# A nanobody against a bacterial ABM domain-containing protein

The nanobody studied here covers a helical surface of a bacterial ABM domain-containing protein, where leucine, isoleucine and phenylalanine side chains lie among lysines, an arginine and glutamates. All structures and binding effects described are computed, and none is measured.

Target sequence: MYTFETQATIVKSKLKKGNEMYSIIWRYEVKKKNQVRFETEYGKKGTWAKLFRDSDKYLGSFLHKNKDTTDIYLLIDTWTDERSYEDFKHANREAYDILCYKFEKLYEAEEKIGLFNLVQ

Starting nanobody: EVQLVESGGGLVQPGGSLRLSCAASGFAFKMYAMAWFRQAPGKEREFVAESLIPQVINYGASVVGRFTMSRDDSKNTVYLQMNSLRAEDTAVYYCAAGDFGREDDEYLYWGQGTLVTVSS

Residues are numbered sequentially along each chain, without an antibody numbering scheme. Every swap is in the binder. Each mutant is built on and compared with the reference, the best design so far, and its swaps carry forward only if it becomes the new reference.

## 1. L52F+I57V+D99Y+F100Y

In CDR2, L52 rests on target F103 and I57 grazes target K50. In CDR3, D99 bonds to target K102 and K105, while F100 contacts target R37, F103, K105 and L106. Predicted binding by this mutant trails that of the reference by far. No reliable pose emerges, so no single swap can be blamed.

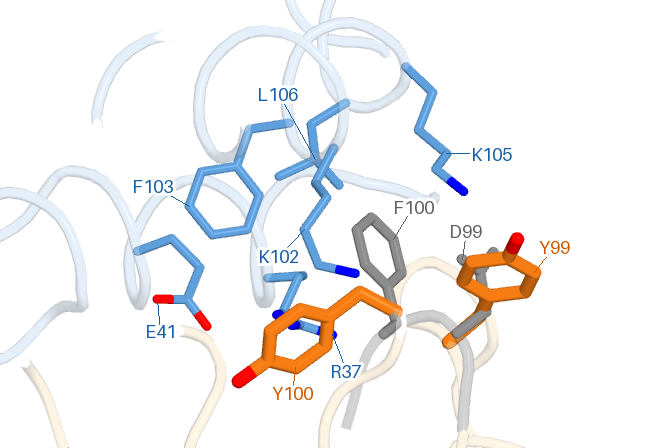
F100Y and D99Y laid onto the earlier pose near target R37, K102, F103 and K105, with old side chains gray, new ones orange and target residues blue. The close-ups each come from a single predicted structure, whose polar contacts are dashed; a bond that most other predictions lack is treated as absent in the text.

## 2. L52F

Here only L52, the leucine against target F103, changes. With L52F, the binder is predicted to bind less tightly. The ring keeps that contact, reaches target T47 and adds a backbone hydrogen bond to target K102, but binder E50 now lies near target E41. Repulsion between these acids may outweigh the gains.

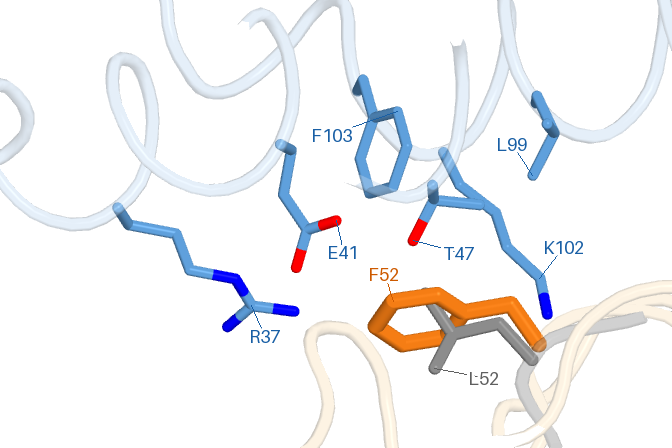
L52F among target E41, T47, K102 and F103.

## 3. Q55M+V56L+D99Y+R102P

Q55 touches target L51, and V56 touches target T47, K50 and L51. D99 and R102 form salt bridges with target K105 and E41, respectively. The four swaps sharply weaken predicted affinity. The model cannot place this mutant with confidence, although removing both bridging residues is one plausible cause.

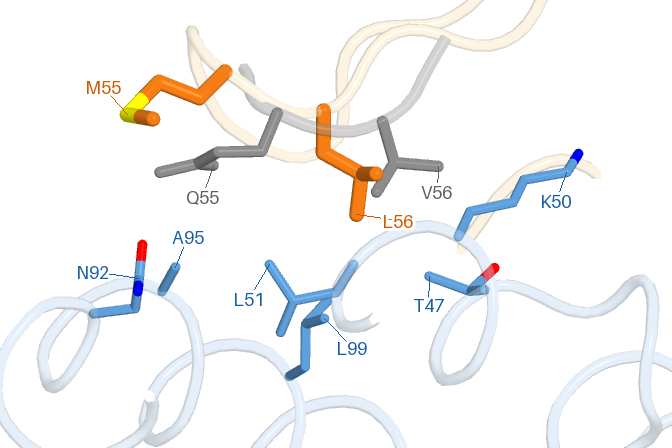
V56L and Q55M near target T47, K50 and L51.

## 4. M31E

M31, in CDR1, lies against target I98 and Y101 and makes a backbone hydrogen bond to target K102. Computed binding by the M31E mutant falls below that of the reference. The hydrogen bond survives and binder L52 gains target T47, but position 31 loses both packing contacts. A carboxylate probably suits this nonpolar patch poorly.

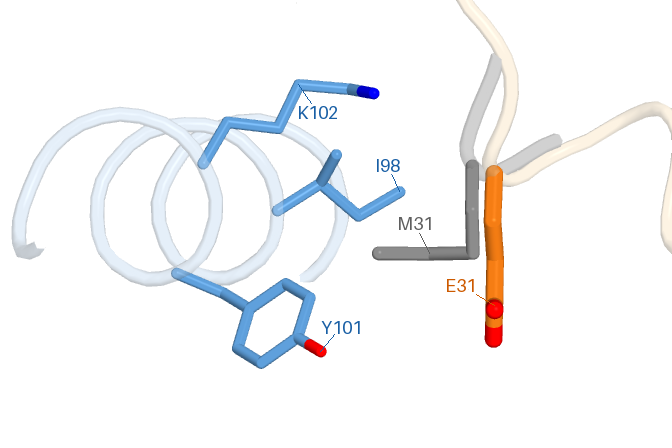
M31E beside target I98, Y101 and K102.

## 5. L52T+I57T+F100L+G101S

L52 and F100 share target F103, while I57 and G101 only brush target K50 and R37, respectively. With these swaps, the binder is expected to bind much less tightly. No dependable pose is found. Shrinking two hydrophobic side chains may matter, but their effects cannot be separated from the others.

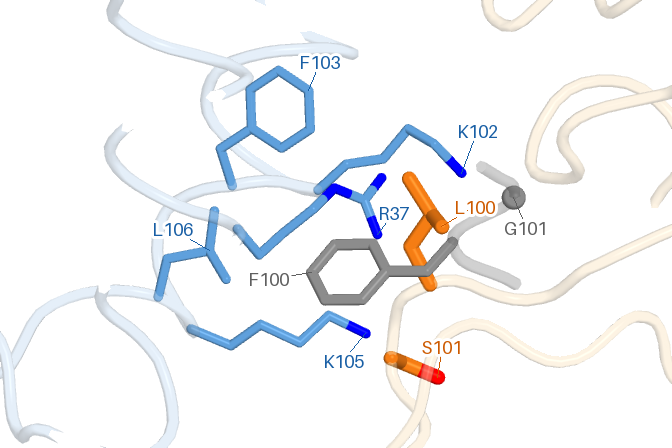
F100L and G101S laid onto the earlier pose near target R37, F103 and L106.

## 6. R102I

Binder R102 bridges to target E41 and leans on target R37, despite the positive charges of target R37 and K50 nearby. The swap lowers predicted affinity. Isoleucine merely grazes target K105. Binder M31 and D99 lose their backbone hydrogen bonds to target K102, though L52 gains one, and binder R71 approaches that like-charged lysine. The arginine seems to help position the loop.

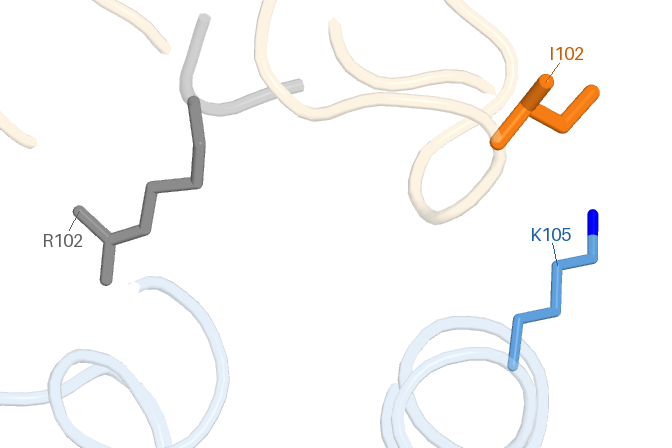
R102I near target K105, with the old binder laid onto the new pose.

## 7. I53H+I57F+F100L+G101L

I53 sits against target L51, I98 and L99, and F100 spans target R37, F103, K105 and L106. I57 and G101 make only marginal contact. Modelled binding by this mutant falls far short of the reference, and no trustworthy pose results. A polar histidine among aliphatic residues is one possible liability.

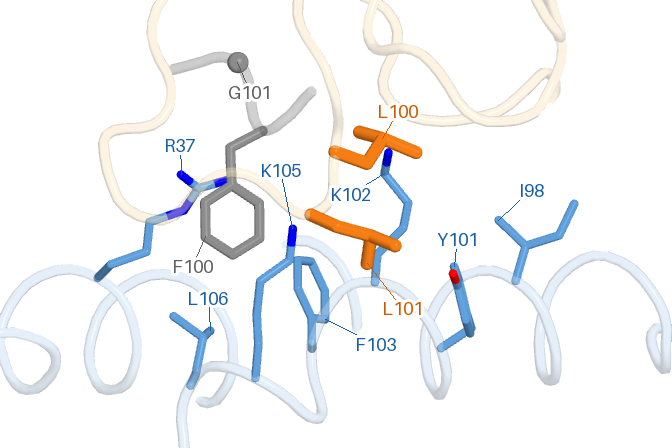
F100L and G101L laid onto the earlier pose near target R37, K102, F103 and K105.

## 8. M31L+I53V+N58S+E103I

M31 and I53 flank target I98, N58 hydrogen-bonds to target K50, and E103 has no lasting partner. With these swaps, the binder is predicted to bind more tightly, and the mutant becomes the reference.

L31 retains target I98, V53 trades target L51 for A95 while keeping I98 and L99, and S58 preserves the hydrogen bond. I103 skims target R37, and binder F100 leaves target L106. Compact aliphatic side chains may fit the helix better, but no swap can be credited individually.

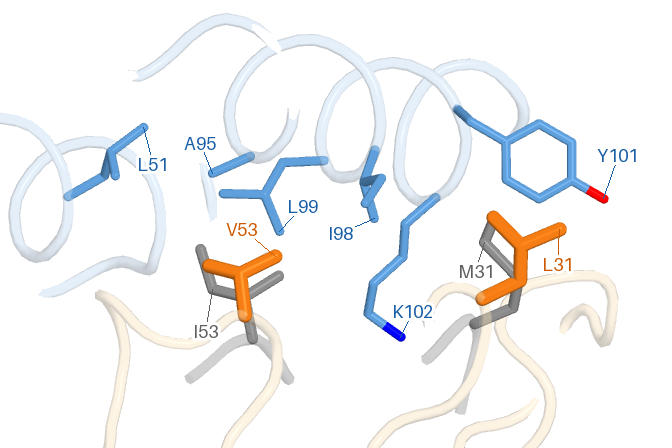
I53V and M31L near target A95, I98 and L99.

## 9. K30L+L31M+L52I+F100A

In the new reference, K30 forms a salt bridge with target E94 and joins L31 on target I98. L52 touches target L99 and K102, and F100 touches target Y101 and K102. These swaps greatly reduce predicted affinity. The bridge disappears, M31 shifts to target Y101, I52 moves to target F103, and binder V53 loses target A95. New backbone hydrogen bonds apparently do not compensate, perhaps because both a charge pair and an aromatic ring are gone.

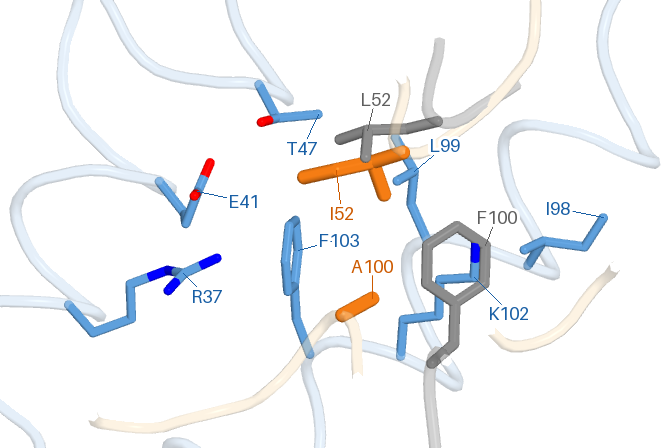
L52I and F100A near target R37, L99, K102 and F103.

## 10. V56W

V56 nestles against target K50 and L51. Predicted binding by the V56W mutant is far weaker than that of the reference. The binder no longer settles into a credible pose, which suggests that the site lacks room for an indole ring.

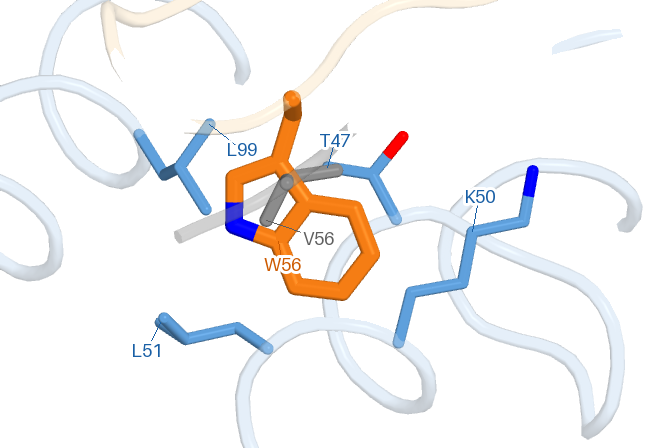
V56W near target T47, K50, L51 and L99.

## 11. S58G

S58 hydrogen-bonds to target K50. With S58G, the binder is expected to bind about as tightly, and the reference keeps its serine. Glycine loses the bond and scarcely reaches the lysine. The bond probably contributes little, as is common when water can substitute.

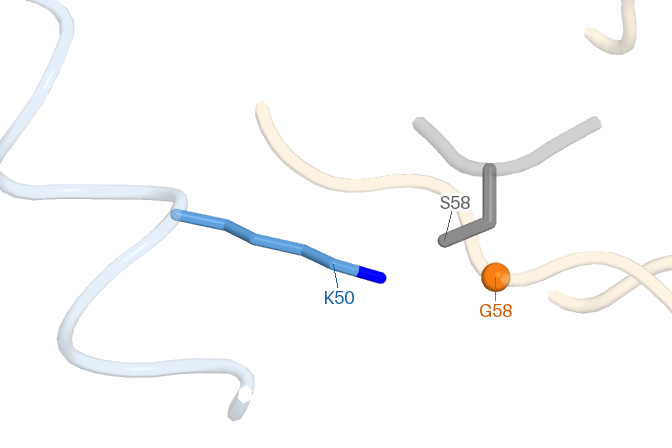
S58G beside target K50.

## 12. G101D

Binder G101 has no persistent contact with the target. The swap weakens computed affinity. Aspartate lies against target K105 without forming a salt bridge. The contacts do not explain the loss, though a charge without a partner may be costly to desolvate.

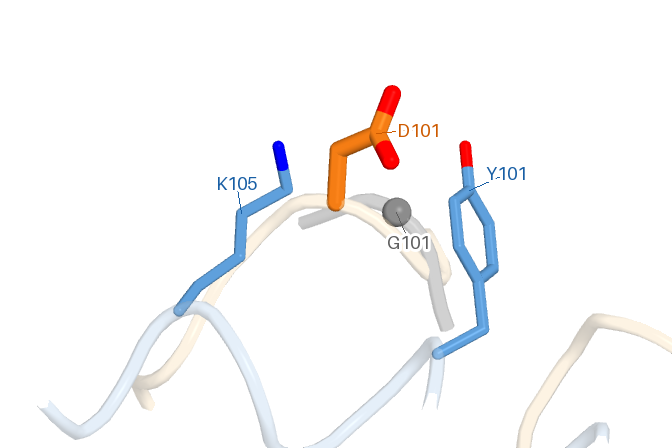
G101D near target Y101 and K105.

## 13. G101P

The same unengaged glycine now becomes proline. Predicted binding by the G101P mutant surpasses that of the reference, which it replaces. Proline packs against target R37, K102, F103, K105 and L106. Binder F100 gains target L99 and a backbone hydrogen bond to target K102, while binder R102 gains one to target R37. The small, rigid ring probably fills this hollow and steadies CDR3.

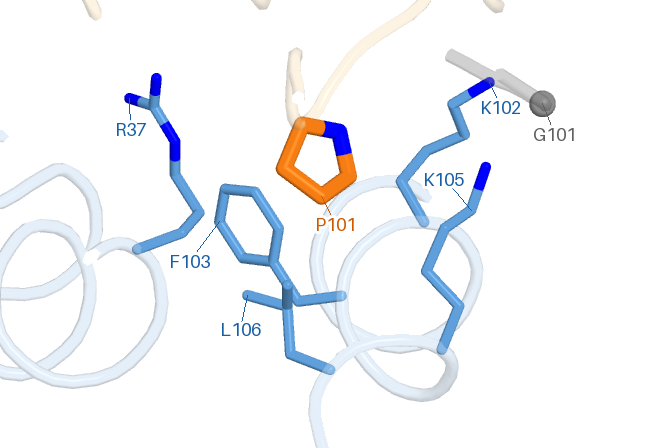
G101P among target R37, K102, F103, K105 and L106, with the old binder laid onto the new pose.

## 14. P101F

P101 occupies the hollow between target R37 and the helix bearing K102 to L106. With P101F, the binder is predicted to bind far less tightly. Phenylalanine retains only target K105. Binder L31 loses target I98, F100 loses target L99, and D99 loses its salt bridge to target K102. Shape and backbone constraint evidently count for more here than hydrophobic bulk.

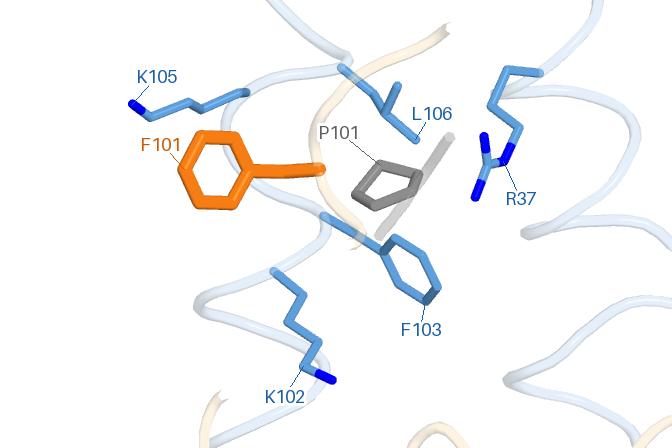
P101F near target R37, K102, F103, K105 and L106.

## 15. R102E

Binder R102 now makes a backbone hydrogen bond to target R37. The charge reversal severely weakens predicted affinity. Glutamate instead forms a salt bridge with target K105, while binder P101 loses target R37 and F100 loses target L99. Like isoleucine earlier, it turns toward that lysine, apparently at the expense of the loop's packing.

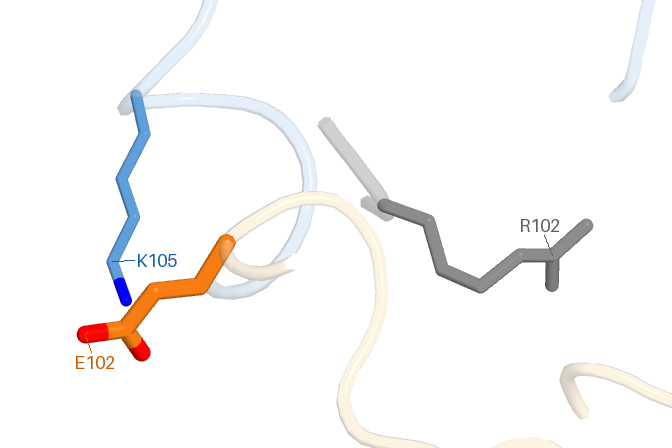
R102E beside target K105, with the old binder laid onto the new pose.

## 16. V53L+V56M+S58I+R102Y

V53 touches target A95, I98 and L99, and V56 touches target T47, K50 and L51. S58 and R102 hydrogen-bond to target K50 and R37, respectively. Computed binding by this mutant lags far behind the reference.

L53 and M56 keep their partners, but both hydrogen bonds vanish and Y102 moves to target K105 and L106. Binder Q55 loses target L51 and N92, and P101 loses target K102. Removing the arginine is a plausible cause, though the larger CDR2 side chains may contribute.

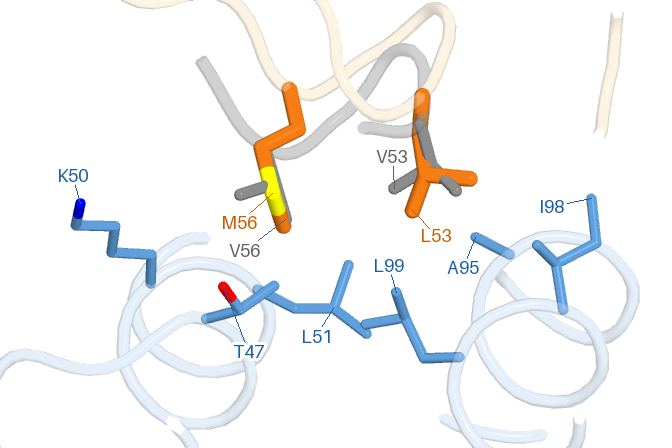
V53L and V56M near target T47, K50, L51, A95, I98 and L99.

## The best design and what the target favors

The best design is mutant 13, carrying M31L+I53V+N58S+G101P+E103I. Its predicted binding far exceeds that of the starting nanobody, and its interface is modelled with confidence.

Final sequence: EVQLVESGGGLVQPGGSLRLSCAASGFAFKLYAMAWFRQAPGKEREFVAESLVPQVISYGASVVGRFTMSRDDSKNTVYLQMNSLRAEDTAVYYCAAGDFPRIDDEYLYWGQGTLVTVSS

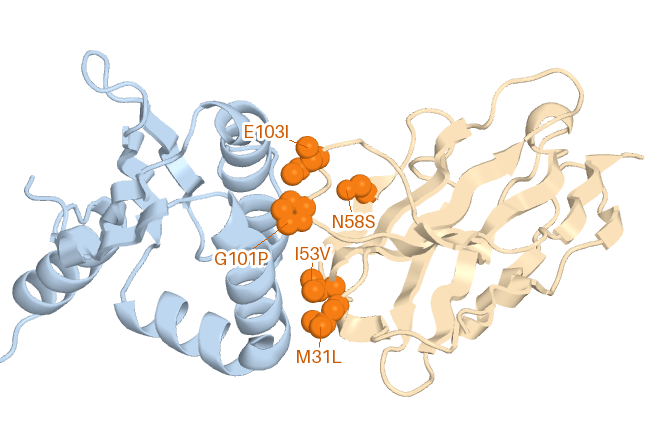
The final complex, with the target pale blue, the binder pale orange and side chains that differ from the start as orange spheres.

The predictions favor modest aliphatic side chains on the target's nonpolar patches: binder L31 on I98, V53 on A95, I98 and L99, V56 on T47, K50 and L51, and L52 on T47. In CDR3 they favor proline at position 101, between target R37 and L106, followed by an arginine that holds target R37 through a backbone hydrogen bond.

The best design also keeps binder F100 against target L99, K102 and F103, K30 paired with target E94, and D99 paired with target K102 and K105, although none of these is changed alone. Binder position 58 tolerates losing its hydrogen bond. The predictions disfavor aromatic bulk at binder positions 52, 56 and 101, and acids at 31, 101 and 102, despite the target lysines nearby.